Biochemist: The target is an HTH hxlR-type domain-containing protein: MSQDSGPTNLGGPRVCPIADALTVVGERWSLLVLRELDFGVHRFSDIQVNTGAPRETLALRLKRLEDAGLIERRQYSARPPRAEYHLTESGRDIAPVLAALRRWGERHVAPVG

The starting minibinder is: QYPSFLTGDAKEALEQLEEAKQESPEEYLESLADALEILREEIRDAERLGDESLRRKVARYYRRYAREYARQARQ

Predicted complex (target, then binder):
Amino acid sequence: MSQDSGPTNLGGPRVCPIADALTVVGERWSLLVLRELDFGVHRFSDIQVNTGAPRETLALRLKRLEDAGLIERRQYSARPPRAEYHLTESGRDIAPVLAALRRWGERHVAPVG
Amino acid sequence: QYPSFLTGDAKEALEQLEEAKQESPEEYLESLADALEILREEIRDAERLGDESLRRKVARYYRRYAREYARQARQ
């Protein structure tokens, strides 16, 4: 059976937990959505403003992250109907990954604007 | 059913609005007010984004339901 602890070449793409994680968080905007939730930004429109994601794309990313169990949707008002998105326990474990990515970006990527 | 440029909250409010038609004139008018509140917020959000195309699209939806609200309030 394929091992995830080292190099392997079994005639196809490498099987590894990083590749598995990217099926969930590797789409454009997904990590920025998680960062917003980690900072306590929970409403769709505020997440959109802070990330700049196109509205339809943001909706798909939130649905994907919810389906993967990293976030949950909580209705907090019935009149008018309003919901927030919150990190689950699994979703909160992304924080060290976000921190590492931030440090790498600060060292190696010029600010875009 | 509803355009992709509307948020989930807006779509929920509009779905509740369709259901309210089956209940009472008071509930329908209240549901229209709820939808208008959410659509107004989405206009402001589009302004914060600097997305004039989105702002115009949401504003057309807002005006449609604002006219409906006015018509219902006159009854």
């Amino acid at each position: 059976m394929s091992q995830d602890s080292g190099p392997t070449n079994l005639g196809g793409p490498r099987v590894c937990p990083i590749a598995d994680a990217l099926t969930v968080v590797g789409e454009r905007w997904s990590l920025l959505v998680l960062r917003e939730l980690d900072f306590g930004v929970h409403r769709f429109s505020d997440i959109q403003v802070n990330t700049g994601a196109p509205r339809e794309t943001l909706a798909l990313r939130l649905k994907r992250l919810e389906d993967a169990g990293l976030i949950e949707r909580r209705q907090y008002s019935a009149r008018p109907p309003r919901a927030e998105y919150h990190l689950t326990e699994s979703g909160r474990d992304i924080a060290p990954v976000l921190a590492a990515l931030r440090r790498w970006g600060e060292r190696h990527v010029a600010p875009v604007g | 059913q509803y355009p992709s440029f509307l948020t989930g909250d807006a779509k929920e409010a509009l779905e509740q609005l369709e259901e309210a038609k089956q209940e009472s004139p008071e509930e329908y008018l209240e549901s229209l007010a709820d939808a208008l509140e959410i659509l107004r917020e989405e206009i402001r959000d589009a302004e914060r984004l600097g997305d004039e195309s989105l702002r115009r699209k949401v504003a057309r939806y807002y005006r449609r339901y604002a006219r409906e609200y006015a018509r219902q309030a006159r009854q």

Structural biologist: Every structure and binding outcome here is a prediction from a modelled interface, not a measurement.

Biochemist: What does I38F do in the first trial?

Structural biologist: Computed binding goes down sharply. In the parent, meaning the best design so far, I38 on helix 2 rests against target P80. The variant has no reliable pose, so I can only infer that these surroundings accommodate the larger, rigid ring poorly. The starting design stays the parent.

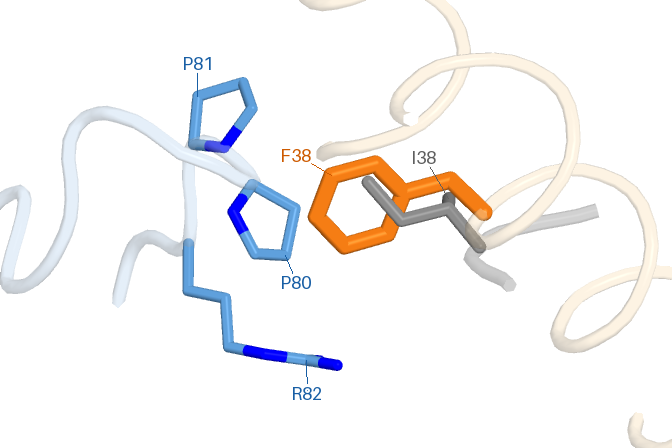
Binder change I38F beside target P80, P81 and R82, with the old side chain gray, the new one orange and target residues blue. These views use one predicted model apiece and draw its polar contacts as dashes; a bond that most other predictions lack is treated as absent in the text.

Biochemist: And I38F together with G8Q and S31G?

Structural biologist: Predicted affinity is lower, though the drop is smaller than with I38F alone. Binder G8 in helix 1 has no lasting target contact, and S31 in helix 2 only grazes target R79. The variant's placement is uncertain, so contacts don't explain the milder loss.

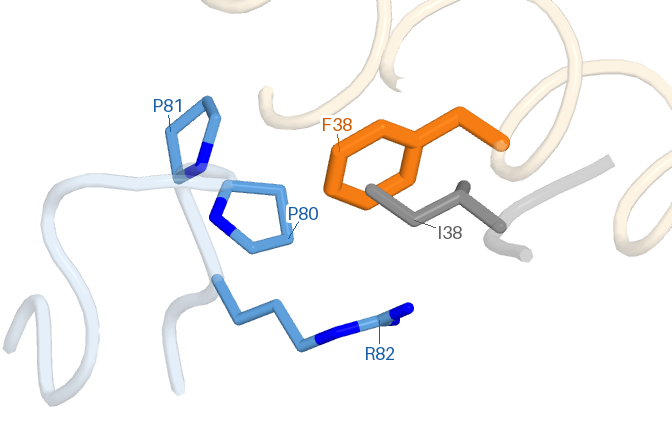
Binder change I38F near target P80, P81 and R82.

Biochemist: What about pairing I38F with S53D?

Structural biologist: The predicted effect is strongly negative. Binder S53, in helix 3, doesn't steadily touch the target. An acid there brings no evident relief from changing the residue against target P80, and no dependable complex emerges.

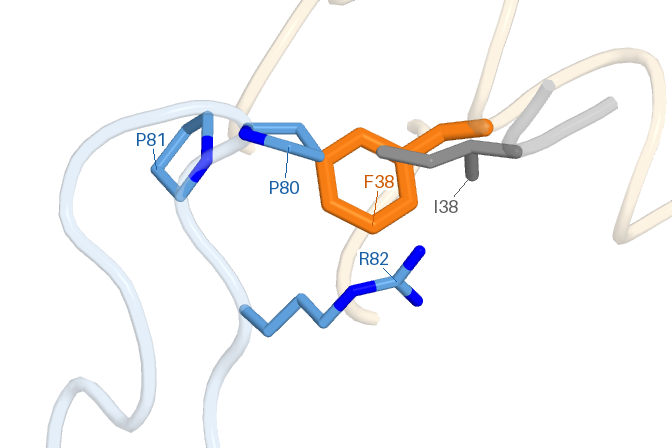
Target P80, P81 and R82 around binder change I38F.

Biochemist: How do D9A, A13G and E41D fare?

Structural biologist: Predicted affinity is much lower. In the parent, D9 forms a salt bridge with target R73 and a hydrogen bond to the target's A83 backbone, A13 touches target P81, and E41 pairs with target R82. Alanine removes a carboxylate, glycine tends to loosen a helix, and aspartate shortens an acid's reach. Any could matter, and the variant's pose is unresolved.

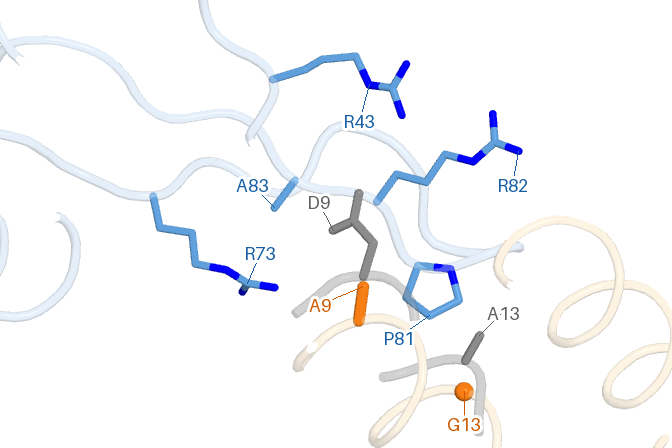
Binder changes D9A and A13G with target R43, R73, P81, R82 and A83.

Biochemist: What happens with E42P, L49I and L54I?

Structural biologist: Computed binding goes far down, with no trustworthy pose. The parent's E42 pairs with target R55, its L54 leans on that same arginine, and its L49 meets target Q48 and V49. Proline may disrupt helix 2, while the isoleucines branch closer to the backbone and may fit differently. The trial doesn't separate these effects.

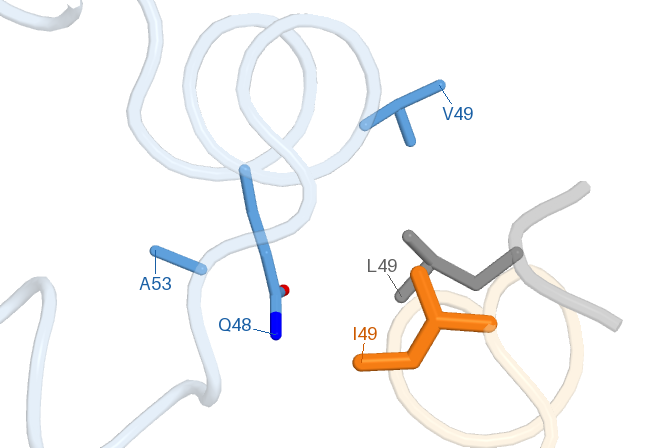
Binder change L49I beside target Q48, V49 and A53.

Biochemist: And D34A, E37D and I38L?

Structural biologist: The predicted effect is large and negative. All three original helix 2 residues lie against target P80, while D34 and E37 also form salt bridges with target R79 and R82, respectively. Removing one acid, shortening another and reshaping their neighbor plausibly spoils the fit to this loop, although the new contacts are uncertain.

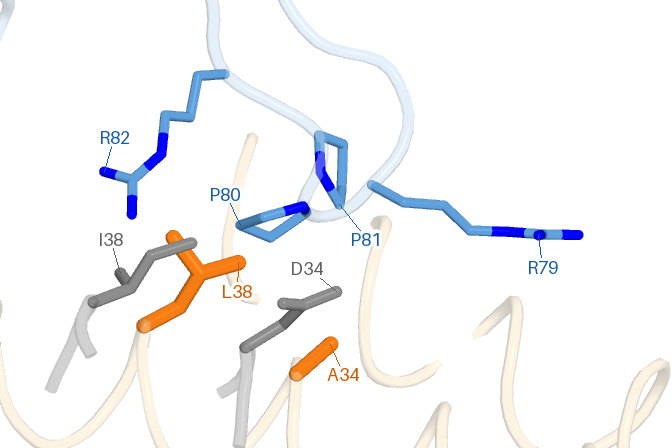
Binder changes I38L and D34A with target R79, P80, P81 and R82.

Biochemist: What does D9N do alone?

Structural biologist: Computed binding goes up, and this becomes the parent. The new N9 in helix 1 still lies against target R82 and hydrogen bonds to the target's A83 backbone. The salt bridge with target R73 disappears, as does a backbone hydrogen bond between binder E30 and target R79. Those losses don't explain a gain, but a neutral amide may be easier than a charge to tuck against the target's backbone.

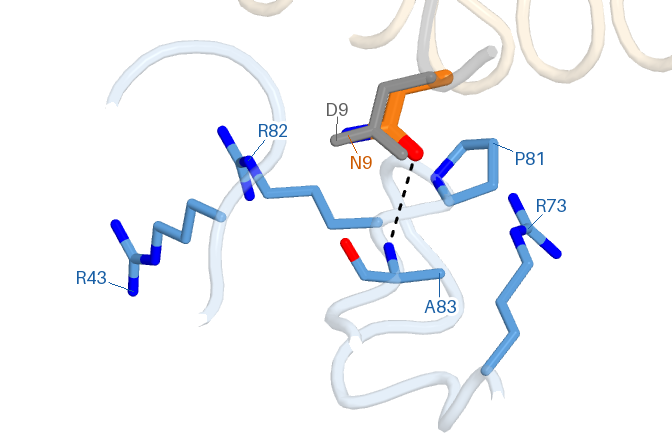
Binder change D9N among target R43, R73, P81, R82 and A83.

Biochemist: How does that parent respond to E30V and L49F?

Structural biologist: Predicted affinity is lower. Binder V30 rests against target R79, which E30 only brushed, but F49 loses the leucine's hold on target Q48 and V49. Binder D45 also loses its packing against target S45, and binder R48 its salt bridge with target D46. The bulky ring may unsettle this end of helix 2, though the trial doesn't isolate it.

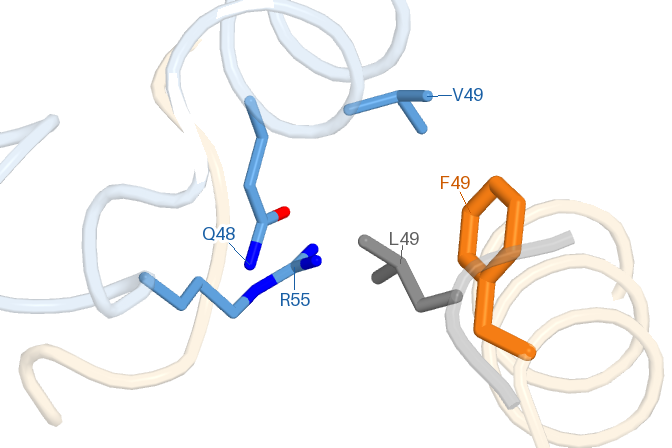
Binder change L49F near target Q48, V49 and R55.

Biochemist: What about I38F with N9 in place?

Structural biologist: Computed binding again goes down steeply. This parent's I38 touches both P80 and R82 of the target, whereas the variant cannot be placed reliably. Apparently N9 isn't enough to make the ring acceptable.

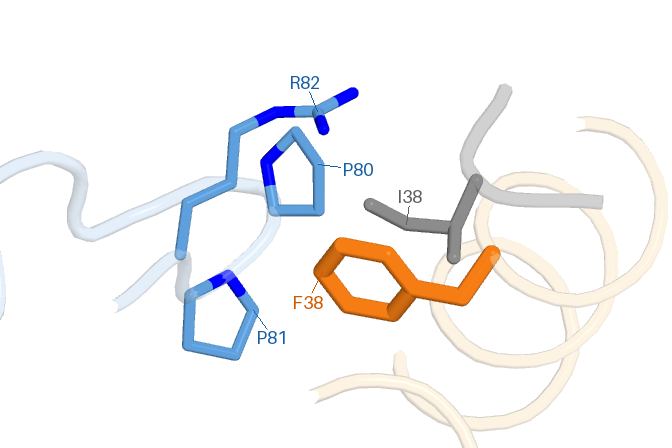
Binder change I38F alongside target P80, P81 and R82.

Biochemist: And Q16W by itself?

Structural biologist: The predicted effect is strongly negative. Binder Q16 in helix 1 sits against target P81. Tryptophan often stacks well on proline, but here no convincing pose forms, so contacts leave the loss unexplained. The parent still carries only D9N.

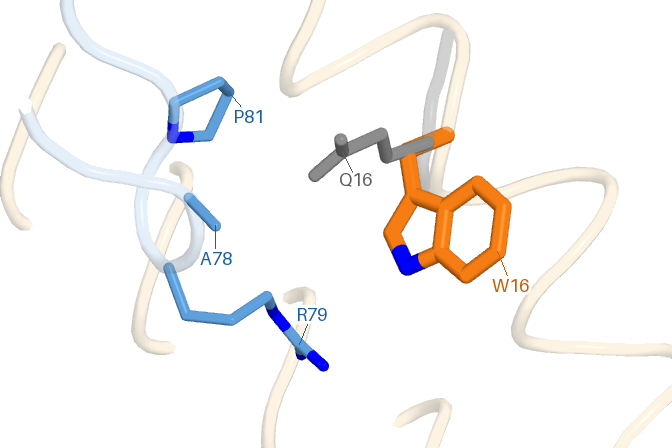
Binder change Q16W laid onto the parent's pose, with target A78, R79 and P81.

Biochemist: What comes of G8Q with A20Q?

Structural biologist: Predicted affinity is higher, and both helix 1 changes carry forward. Binder Q8 reaches target R73, a contact glycine lacked, while position 20 has no steady contact before or after. Target P81 now meets binder D34 instead of binder E12, A13 and Q16. Replacing glycine may both stiffen the helix and add contact surface, but neither change can take sole credit.

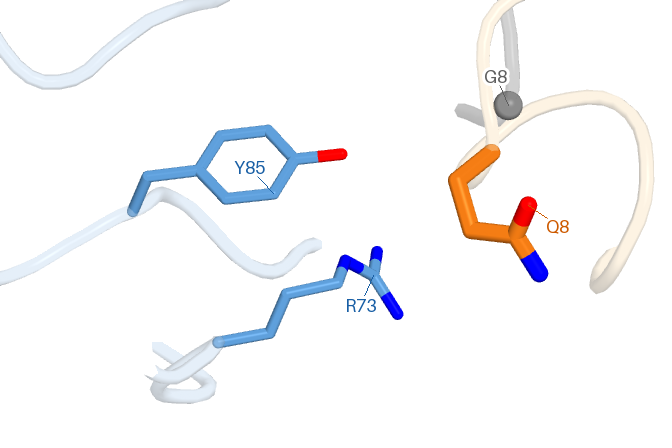
Binder change G8Q beside target R73 and Y85.

Biochemist: How about F5Q and D45H?

Structural biologist: Computed binding goes down a long way. The parent's F5, in the opening loop, makes a backbone hydrogen bond with target R55, and its D45 touches and hydrogen bonds to target S45. Glutamine could keep a backbone bond but might alter the loop, and histidine may be too large for the serine contact. The pose is too uncertain to tell.

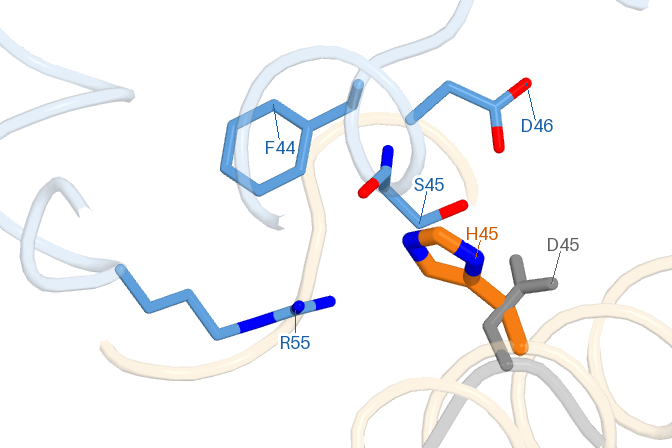
Binder change D45H laid onto the parent's pose, with target F44, S45, D46 and R55.

Biochemist: What does I38F do now that Q8 and Q20 are present?

Structural biologist: Predicted affinity is far lower. The parent's I38 still contacts target P80, and the variant has no well-defined pose. As a lone change, phenylalanine fares poorly in this setting too.

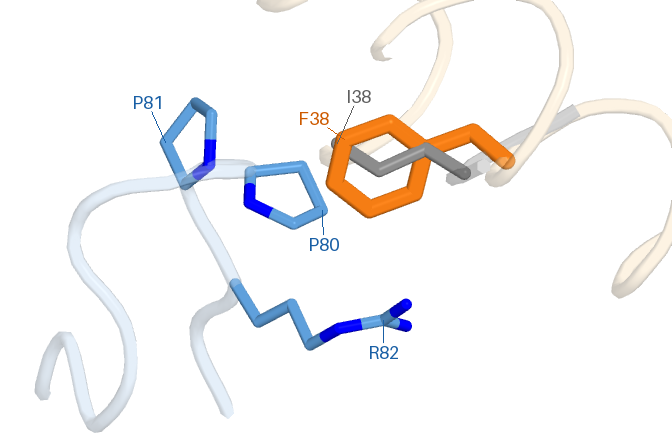
Binder change I38F with target P80, P81 and R82 nearby.

Biochemist: And Q8M, E41K and R48Y?

Structural biologist: The predicted effect is heavily negative. In the parent, Q8 touches target R73, E41 pairs with target R82, and R48 bonds to target S45 and D46. Lysine would put a positive charge near an arginine, and tyrosine cannot replace a salt bridge. Poorer charge matching is a reasonable inference, though there is no reliable pose to support it.

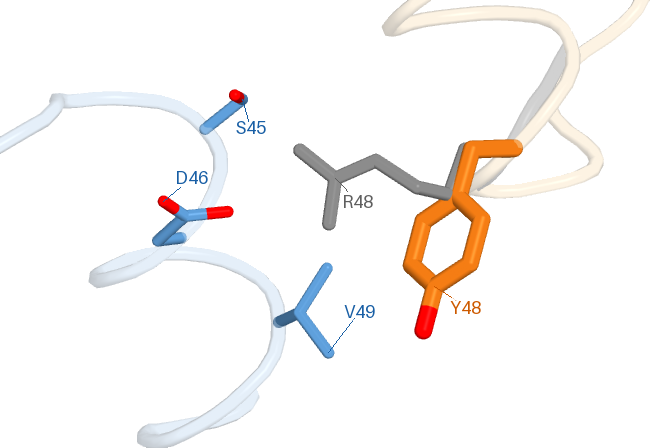
Binder change R48Y laid onto the parent's pose, with target S45, D46 and V49.

Biochemist: What about Q16W, I38F and L49A?

Structural biologist: Computed binding goes up, and all three enter the parent. Binder Q16 had no steady contact left, but W16 spreads across target R79, P80 and P81. Binder F38 touches target R82 as well as P80, while the smaller A49 keeps target Q48 and gives up V49. Elsewhere, binder A13 meets target P80, binder S31 hydrogen bonds to target R79, and binder D51 pairs with target R55. Binder S4 lets go of target E56, and binder Q8 loosens from target R73.

Aromatic faces suit proline rings and the flat ends of arginines, yet each aromatic change alone lowered predicted affinity greatly. Perhaps the rings fit only together, or trimming position 49 lets the binder settle to accommodate them. The gain belongs to the combination.

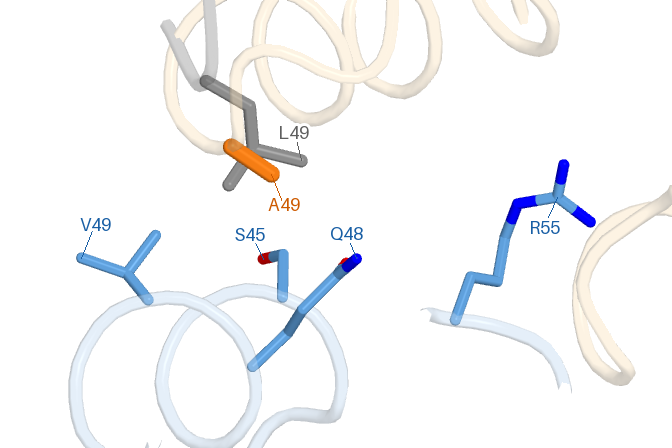
Binder change L49A among target S45, Q48, V49 and R55.

Biochemist: How do Q8L, F38N and E41R fare on that parent?

Structural biologist: Predicted affinity is much lower. Binder L8 makes fuller contact with target R73, and N38 still touches target P80 while hydrogen bonding to target R82. But E41R trades a salt bridge with that arginine for a positive charge close to target R43 and R82. Binder E42 picks up a bridge to target R82, while binder R48 loses its hydrogen bond to target S45. Repulsion and the missing ring may both contribute.

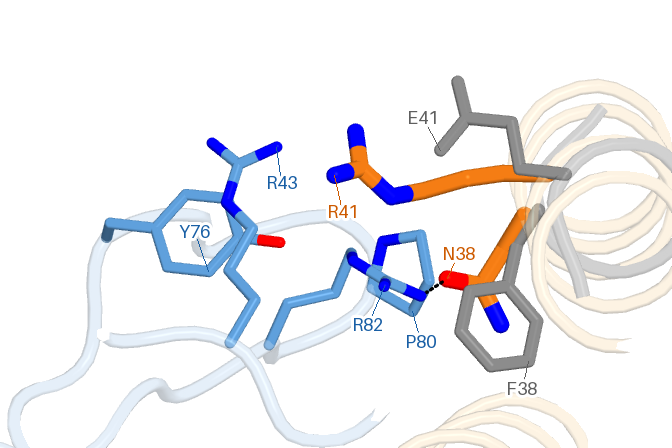
Binder changes F38N and E41R with target R43, Y76, P80 and R82.

Biochemist: What happens with D34Q and D51K?

Structural biologist: Computed binding goes down markedly. The parent's D34 pairs with target R79, and its loop residue D51 with target R55. One change neutralizes an acid and the other reverses its charge, which probably weakens attraction to these arginines. The variant's own contacts can't be assigned.

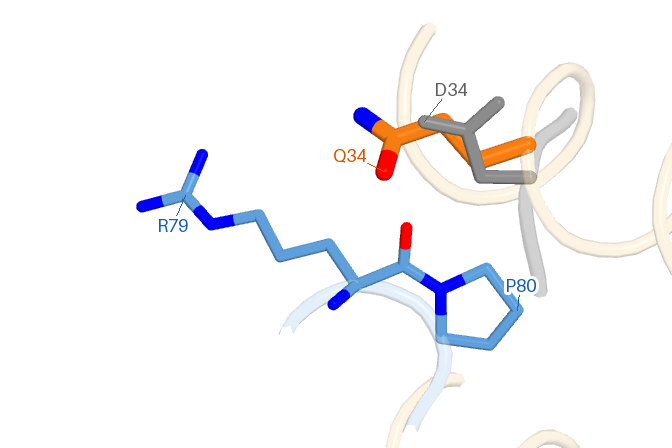
Binder change D34Q beside target R79 and P80.

Biochemist: And Q20A, Q22K and F38L?

Structural biologist: The predicted effect is large and negative. Binder Q20 only skims target R79, and A20, Q22 and K22 make no lasting contact. Like phenylalanine, L38 touches target P80 and R82, but the pose shifts. Binder W16 loses target R79 and P80, and binder A13 loses P80 too. New contacts from binder Q8, E30 and D34 to target R73, R79 and P80, respectively, don't compensate. The F38 ring may help keep W16 seated, though the other changes could share responsibility.

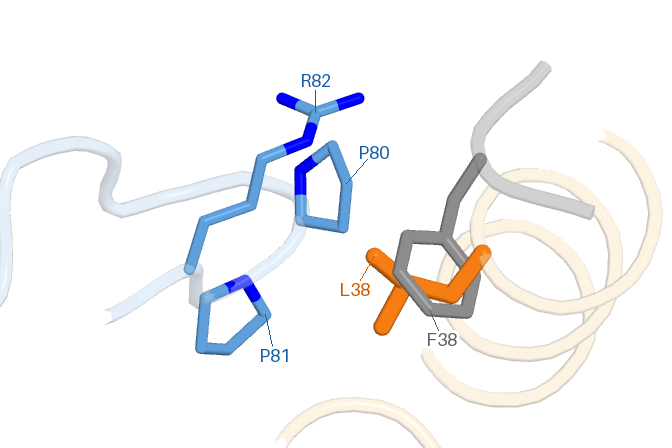
Binder change F38L near target P80, P81 and R82.

Biochemist: What about F38E with R48Y?

Structural biologist: Predicted affinity is far lower, and the pose is undetermined. Glutamate might pair with target R82, but it removes the ring covering that residue and target P80. Tyrosine replaces the binder arginine that hydrogen bonds to target S45 and pairs with target D46. Either loss could account for the drop.

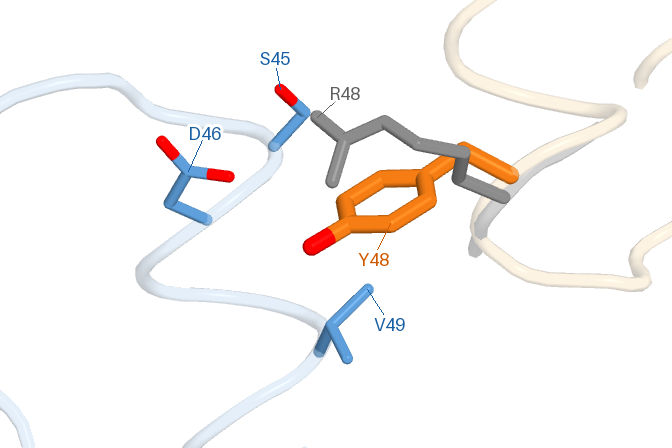
Binder change R48Y alongside target S45, D46 and V49.

Biochemist: Which design is best overall?

Structural biologist: The one carrying G8Q, D9N, Q16W, A20Q, I38F and L49A. Its predicted affinity is much higher than the starting design's, and its interface is modelled with confidence.

Its sequence is: QYPSFLTQNAKEALEWLEEQKQESPEEYLESLADALEFLREEIRDAERAGDESLRRKVARYYRRYAREYARQARQ

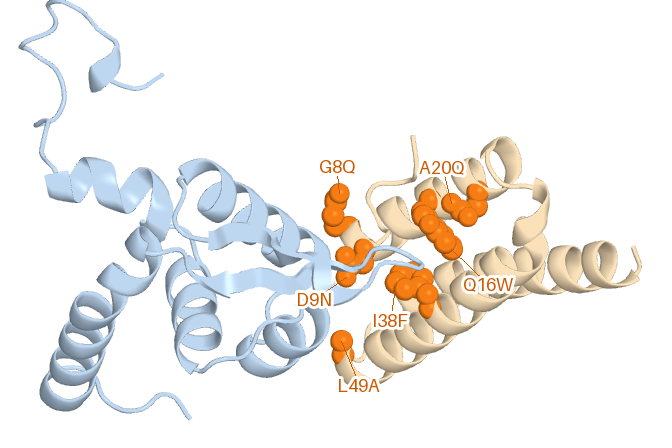
The whole final complex, with the target pale blue, the binder pale orange and side chains that differ from the start as orange spheres.

Biochemist: So what does this target want from a binder?

Structural biologist: The predictions favor covering the target's R79 to R82 stretch with aromatic rings at binder positions 16 and 38, beside a small A13. That preference depends on context: W16 and F38 are favored together and with A49, while either introduced alone is strongly disfavored.

Around that patch, they favor acids facing arginines, with binder D34, E41 and D51 meeting target R79, R82 and R55, respectively. Binder E12 also pairs with target R73 in the best design. Position 9 prefers a neutral asparagine, which there hydrogen bonds to target R73 and the A83 backbone. Further along the interface, binder D45 and R48 hydrogen bond to target S45, and that arginine supplies the positive partner for target D46.

The predictions argue against positive charges at binder positions 41 and 51, losing the acid at 34 or the arginine at 48, proline within helix 2, phenylalanine at 49, and replacing F38 once W16 is present. These warnings come from combined changes, so each is less certain than the overall pattern of aromatic cover on the proline loop, surrounded by matching charges.